Review of a minibinder against a 2Fe-2S ferredoxin-type domain-containing protein

The surface covered by the binder consisted of a short helix, part of a strand and the neighboring loops, where acidic side chains lay among methionines and other nonpolar groups. It belonged to a 2Fe-2S ferredoxin-type domain-containing protein, and the 63-residue minibinder met it with two helices. All structures and effects on binding described here were computed rather than measured, and may be mistaken.

Target sequence: MSDINISIIDRAGVTHSIVAPTDMSMNLMEIIRSYELAEEGTIGVCGGMAMCASCQVYVLEGAEKLHSMEDEEDAMLAEAYHVKDNSRLGCQIHITEELEGLAVEIAPYP

Starting binder sequence: NPHRPNESPFQKEERIKLKAFFIFIFAKIIKIFIALRVTGGDKKEIEKLKKILKIIERIINYL

Each candidate was made from the parent, meaning the best design up to that point, and was compared with it. The first carried R37H in the binder's first helix, where Arg37 formed salt bridges with the target's loop residues Asp3 and Asp23. The swap was predicted to impair binding severely. The variant could not be placed reliably on the target. Histidine is shorter than arginine and mostly uncharged, so it probably could not hold the aspartates.

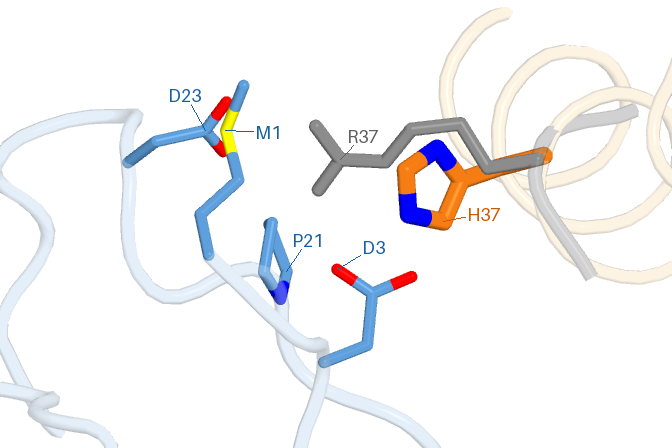
R37H is laid onto the parent's pose near target Met1, Asp3, Pro21 and Asp23, with the old side chain gray, the new one orange and target residues blue. These views use one predicted model apiece and draw its polar contacts as dashes; the description keeps to bonds found in a majority of the models.

The next candidate combined R37Y with K50R. Binder Arg37 shared target Asp23 with Lys50 of the second helix, which formed its own salt bridge there and also lay against target Met24. Together the swaps were computed to be highly unfavorable, and no dependable complex emerged. Tyrosine removed a positive charge whereas arginine kept one, making R37Y the likelier cause, although the two were not separated.

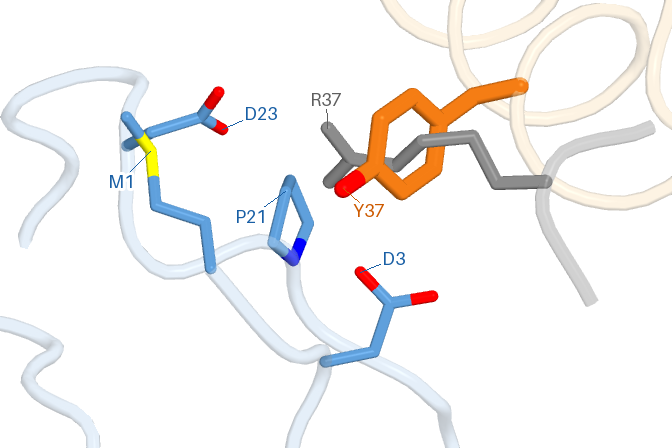
R37Y is shown with target Met1, Asp3, Pro21 and Asp23.

A20V and I34T came together in the first helix. Binder Ala20 only grazed target Glu40, while Ile34 rested on the target's Val19, Pro21 and Tyr35. This pair was predicted to impair binding greatly, leaving the binder's position uncertain. A small, polar threonine may have suited that nonpolar patch poorly, but an effect of the valine could not be excluded.

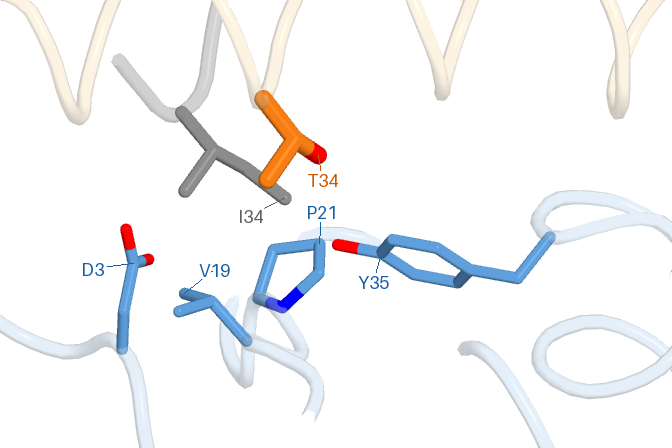
I34T is shown with target Asp3, Val19, Pro21 and Tyr35.

In the second helix, E57M replaced a glutamate that sat close to Glu30 of the target's helix. The swap was computed to be favorable, and this candidate became the parent. Binder Met57 now lay against Glu30. The likely explanation was relief of repulsion between negative charges, with a flexible, neutral side chain able to rest on the glutamate's carbon atoms.

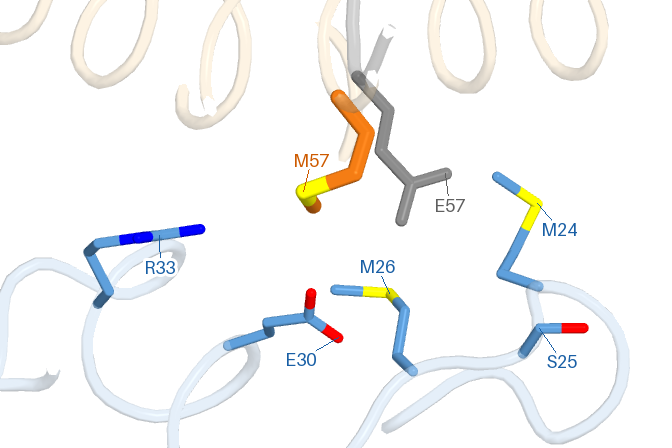
E57M appears beside target Met24, Met26, Glu30 and Arg33.

With Met57 in place, R37Q exchanged the binder arginine that paired with target Asp3 and Asp23 for glutamine. It was predicted to impair binding by a wide margin. No trustworthy bound arrangement was found. Glutamine can donate hydrogen bonds but has no charge, which suggested that polarity alone was insufficient at this acidic site.

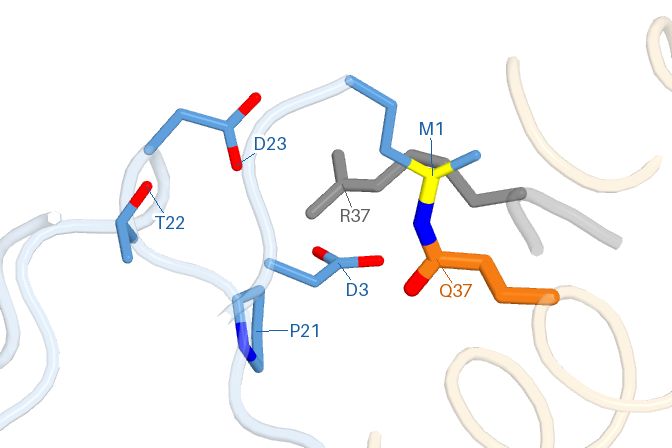
R37Q is shown near target Met1, Asp3, Pro21 and Asp23.

Another candidate carried I34V and K54R. In the parent, binder Ile34 contacted target Val19 and Pro21, and Lys54 in the second helix leaned on target Met24. Predicted binding was essentially unchanged, so neither swap was kept. Val34 retained the same partners, and Arg54 made a hydrogen bond to the backbone of target Asp23. Elsewhere, binder Ala27 gained contact with target Ser34, while Ala20 parted from target Glu40 and Ile30 from target Pro21 and Met26. These gains and losses may have offset one another.

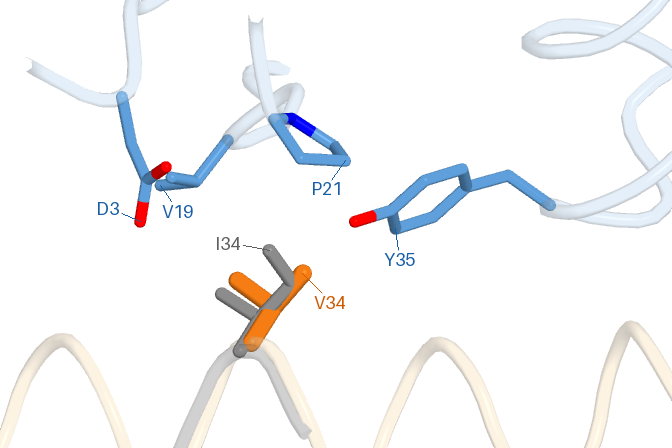
I34V appears with target Asp3, Val19, Pro21 and Tyr35.

F26Y and F33M altered two aromatic residues of the first helix. Binder Phe26 lay on target Met26 and Ser34, and binder Phe33 on target Met24. The combination was computed to be strongly unfavorable, with no well-defined placement on the target. Burying a tyrosine hydroxyl could have been costly, as could trading a rigid ring for a flexible chain, but neither swap could be singled out.

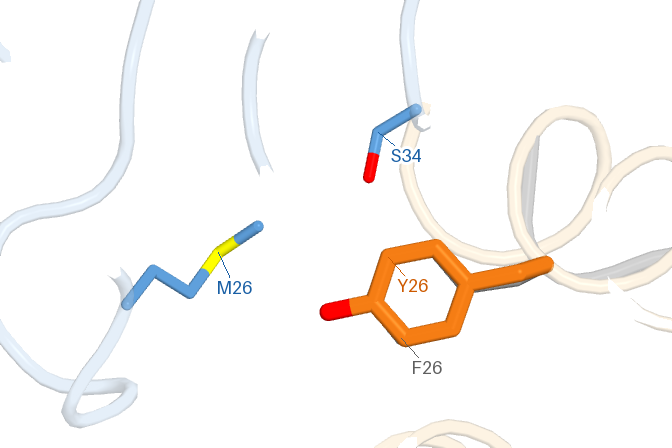
F26Y is shown beside target Met26 and Ser34.

I23R changed a first-helix isoleucine that rested against target Arg33. This swap was predicted to impair binding sharply. Binder Arg23 still touched Arg33, but now brought a positive charge close to it. Contacts also disappeared between binder Ala20 and target Glu40, binder Ala27 and target Glu36, and binder Ile30 and target Pro21. Repulsion probably loosened the helix: although the target was acidic overall, this spot was basic.

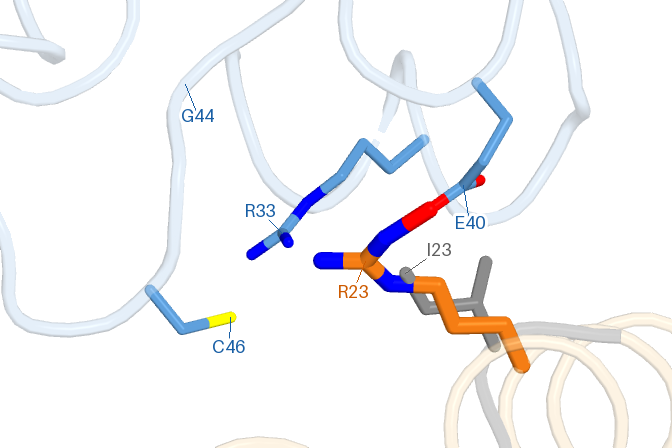
I23R is drawn with target Arg33, Glu40, Gly44 and Cys46.

F24R and A27N were made together in the first helix, near the target's loop residue Glu36. Binder Phe24 had only brushed that glutamate, while Ala27 sat against it. The pair was predicted to improve binding greatly, and both swaps joined Met57 in the new parent. Arg24 formed a salt bridge with target Glu40, and Asn27 hydrogen-bonded to the backbone of target Arg33 while touching Ser34. Binder Ile34 regained target Tyr35, although binder Ala20, Ile30 and Met57 lost touch with target Glu40, Pro21 and Glu30, respectively. Replacing an underused ring and a methyl group with well-matched polar groups plausibly explained the gain, but each swap's share was unknown.

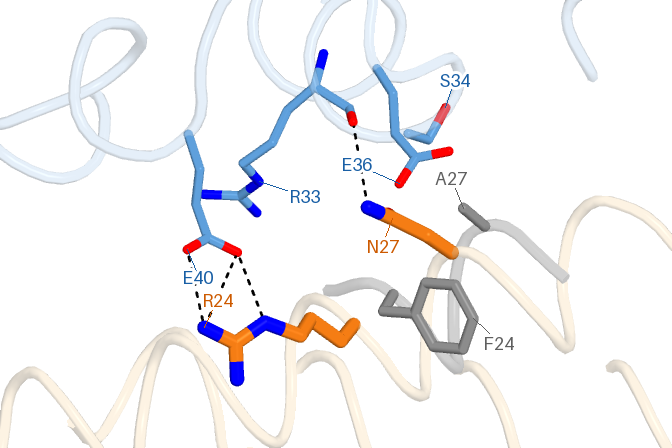
A27N and F24R are shown with target Arg33, Ser34, Glu36 and Glu40.

On this parent, L53F put an aromatic ring in place of the second-helix leucine that contacted target Met24. It was computed to be very unfavorable, and the model gave no reliable complex. The larger, stiffer side chain may not have fitted the space beside the methionine.

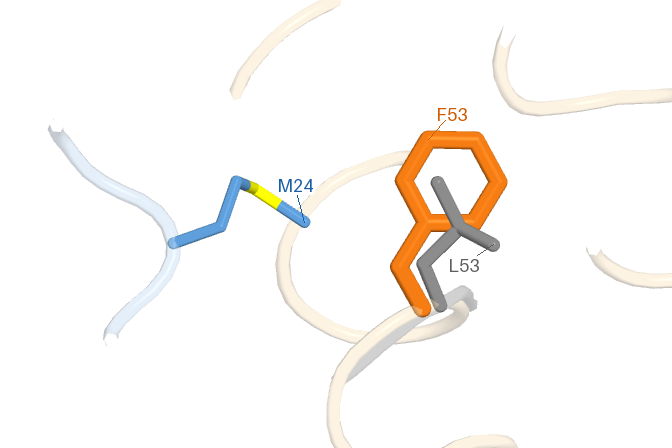
L53F appears next to target Met24.

L53R replaced the same leucine, again at the contact with target Met24. This candidate too was predicted to impair binding severely and lacked a clear bound position. Arginine would have put a charge into a nonpolar contact. Since phenylalanine had also fared poorly, the site seemed to depend on leucine's size and shape as well as its hydrophobicity.

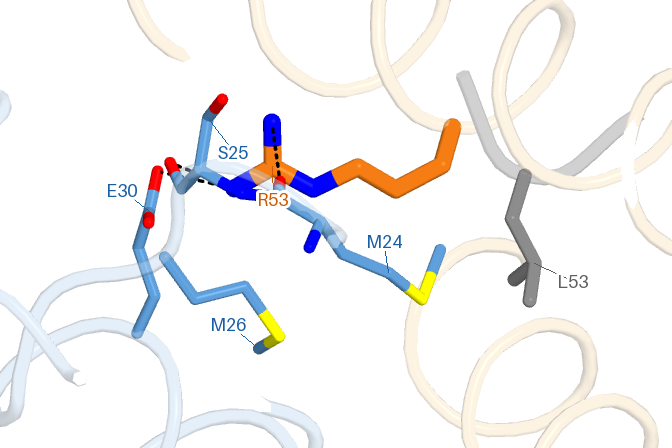
L53R is shown with target Met24, Ser25, Met26 and Glu30.

R37H was then paired with V38R. Binder Arg37 still bridged target Asp3 and Asp23, and its neighbor Val38 touched Val19 on the target's strand. The result was computed to be far less favorable than the parent, and the binder could not be positioned with confidence. An arginine one residue along apparently could not stand in for Arg37, perhaps because adjacent helical side chains point in different directions. V38R may also have carried a cost of its own.

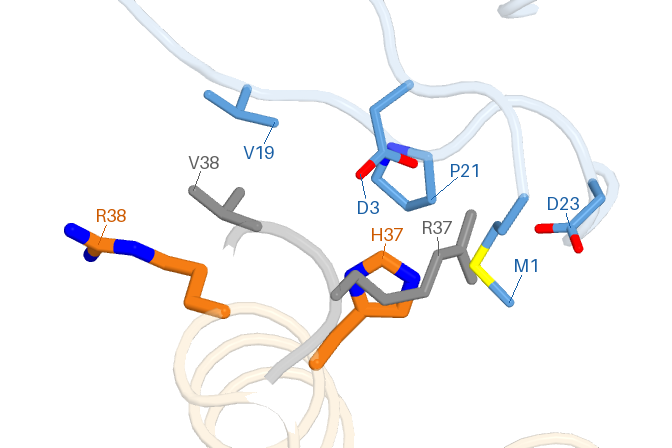
R37H and V38R are drawn with target Met1, Asp3, Val19, Pro21 and Asp23.

R37Q was tried again, now in a parent containing Arg24 and Asn27, at the binder arginine that engaged target Asp3 and Asp23. Once more it was predicted to impair binding heavily, with no credible placement. The polar contacts added farther along the helix did not appear to compensate for the missing charge.

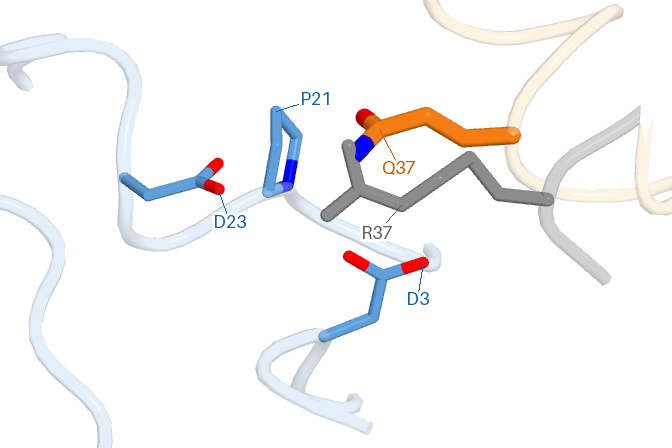
R37Q appears with target Asp3, Pro21 and Asp23.

I30F enlarged a first-helix residue that, in this parent, touched target Met26. The swap was predicted to improve binding and was carried forward. Binder Phe30 kept Met26 and also reached the target's Pro21, Ser34 and Tyr35. Binder Arg37 settled against target Asp3 and Met57 returned to target Glu30, while Ile34 gave up target Val19 and Tyr35. The ring likely filled the space between the target's loop and helix more completely than isoleucine had.

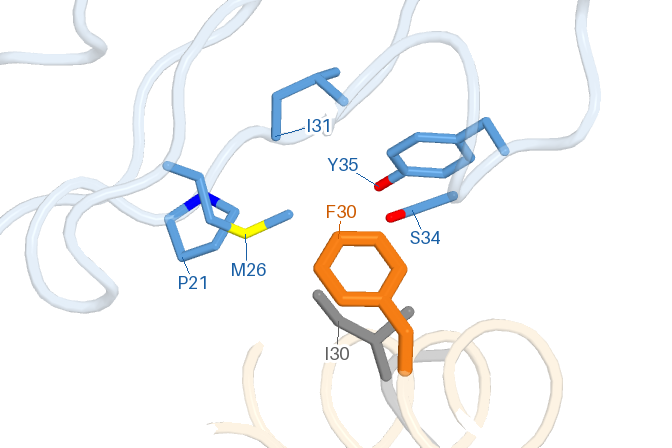
I30F is shown among target Pro21, Met26, Ile31, Ser34 and Tyr35.

Next to binder Phe30, K31R exchanged a lysine that by then formed a salt bridge with target Glu36. The computed effect on binding was about neutral, and the parent kept its lysine. Arg31 made only glancing contact with Glu36, which suggested that this salt bridge contributed little.

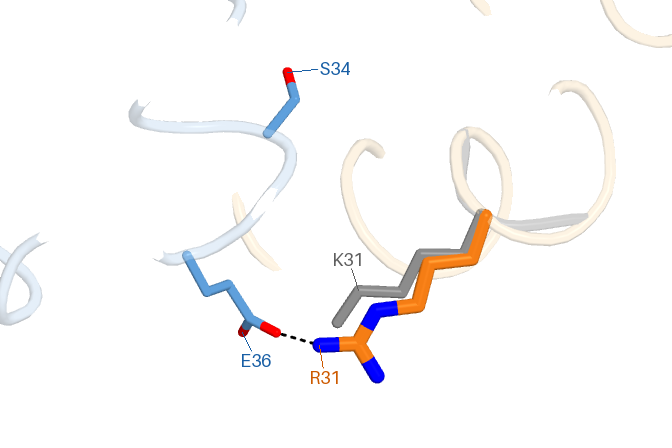
K31R is drawn beside target Ser34 and Glu36.

F33L and I60R changed one residue in each helix. Binder Phe33 lay across target Pro21 and Met24, whereas Ile60 scarcely reached target Arg33. This candidate was computed to be highly unfavorable. Leu33 made no consistent contact with the target. Arg60 formed a salt bridge with target Glu30 but also pressed against the like-charged Arg33. Binder Lys50 no longer nestled against target Asp23, and Met57 lost target Glu30. The missing ring, the repulsion or both may have outweighed the new salt bridge.

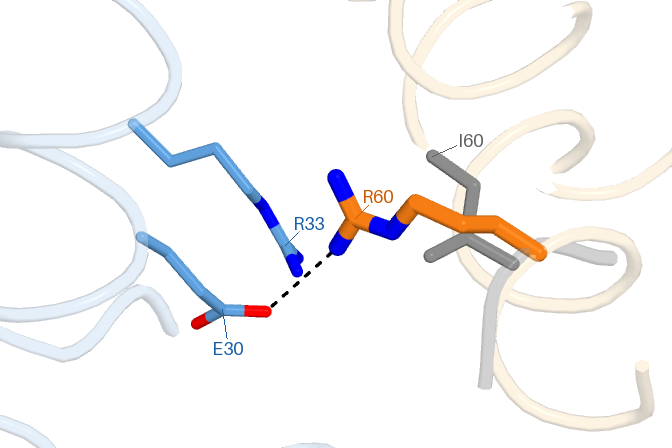
I60R is shown with target Glu30 and Arg33.

The best design overall was the I30F candidate, which also carried E57M, F24R and A27N. Together these swaps were predicted to improve binding greatly over the start, and the interface was modelled with confidence.

Final binder sequence: NPHRPNESPFQKEERIKLKAFFIRIFNKIFKIFIALRVTGGDKKEIEKLKKILKIIMRIINYL

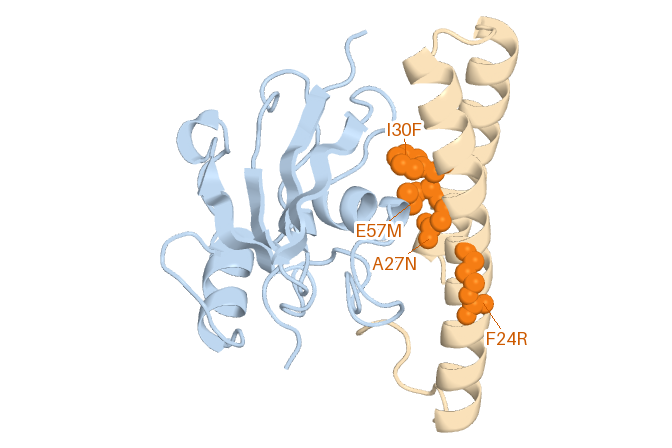
The whole final complex is shown with the target pale blue, the binder pale orange and the side chains that differ from the start as orange spheres.

The predictions most consistently favored arginine at binder position 37, facing target Asp3 and Asp23 with binder Lys50 nearby; every candidate with histidine, tyrosine or glutamine there fell far behind. In the nonpolar center they favored phenylalanine at 30, spanning target Pro21, Met26, Ser34 and Tyr35, and leucine at 53 against target Met24. They also supported keeping binder Phe26 and Phe33, and using Arg24 to reach target Glu40 with Asn27 at the backbone of target Arg33, though that evidence came from paired swaps. Near target Glu30 and Arg33, they preferred uncharged side chains, the binder's Met57 and Ile23.

Conservative swaps appeared tolerable at binder position 31, and at 34 and 54 together. The predictions argued against an acid at 57, arginine at 23, and either phenylalanine or arginine at 53, and less certainly against threonine at 34 or arginine at 60. Overall, they favored positive charge directed at the target's acidic loops and kept away from its Arg33, around a closely fitted hydrophobic center.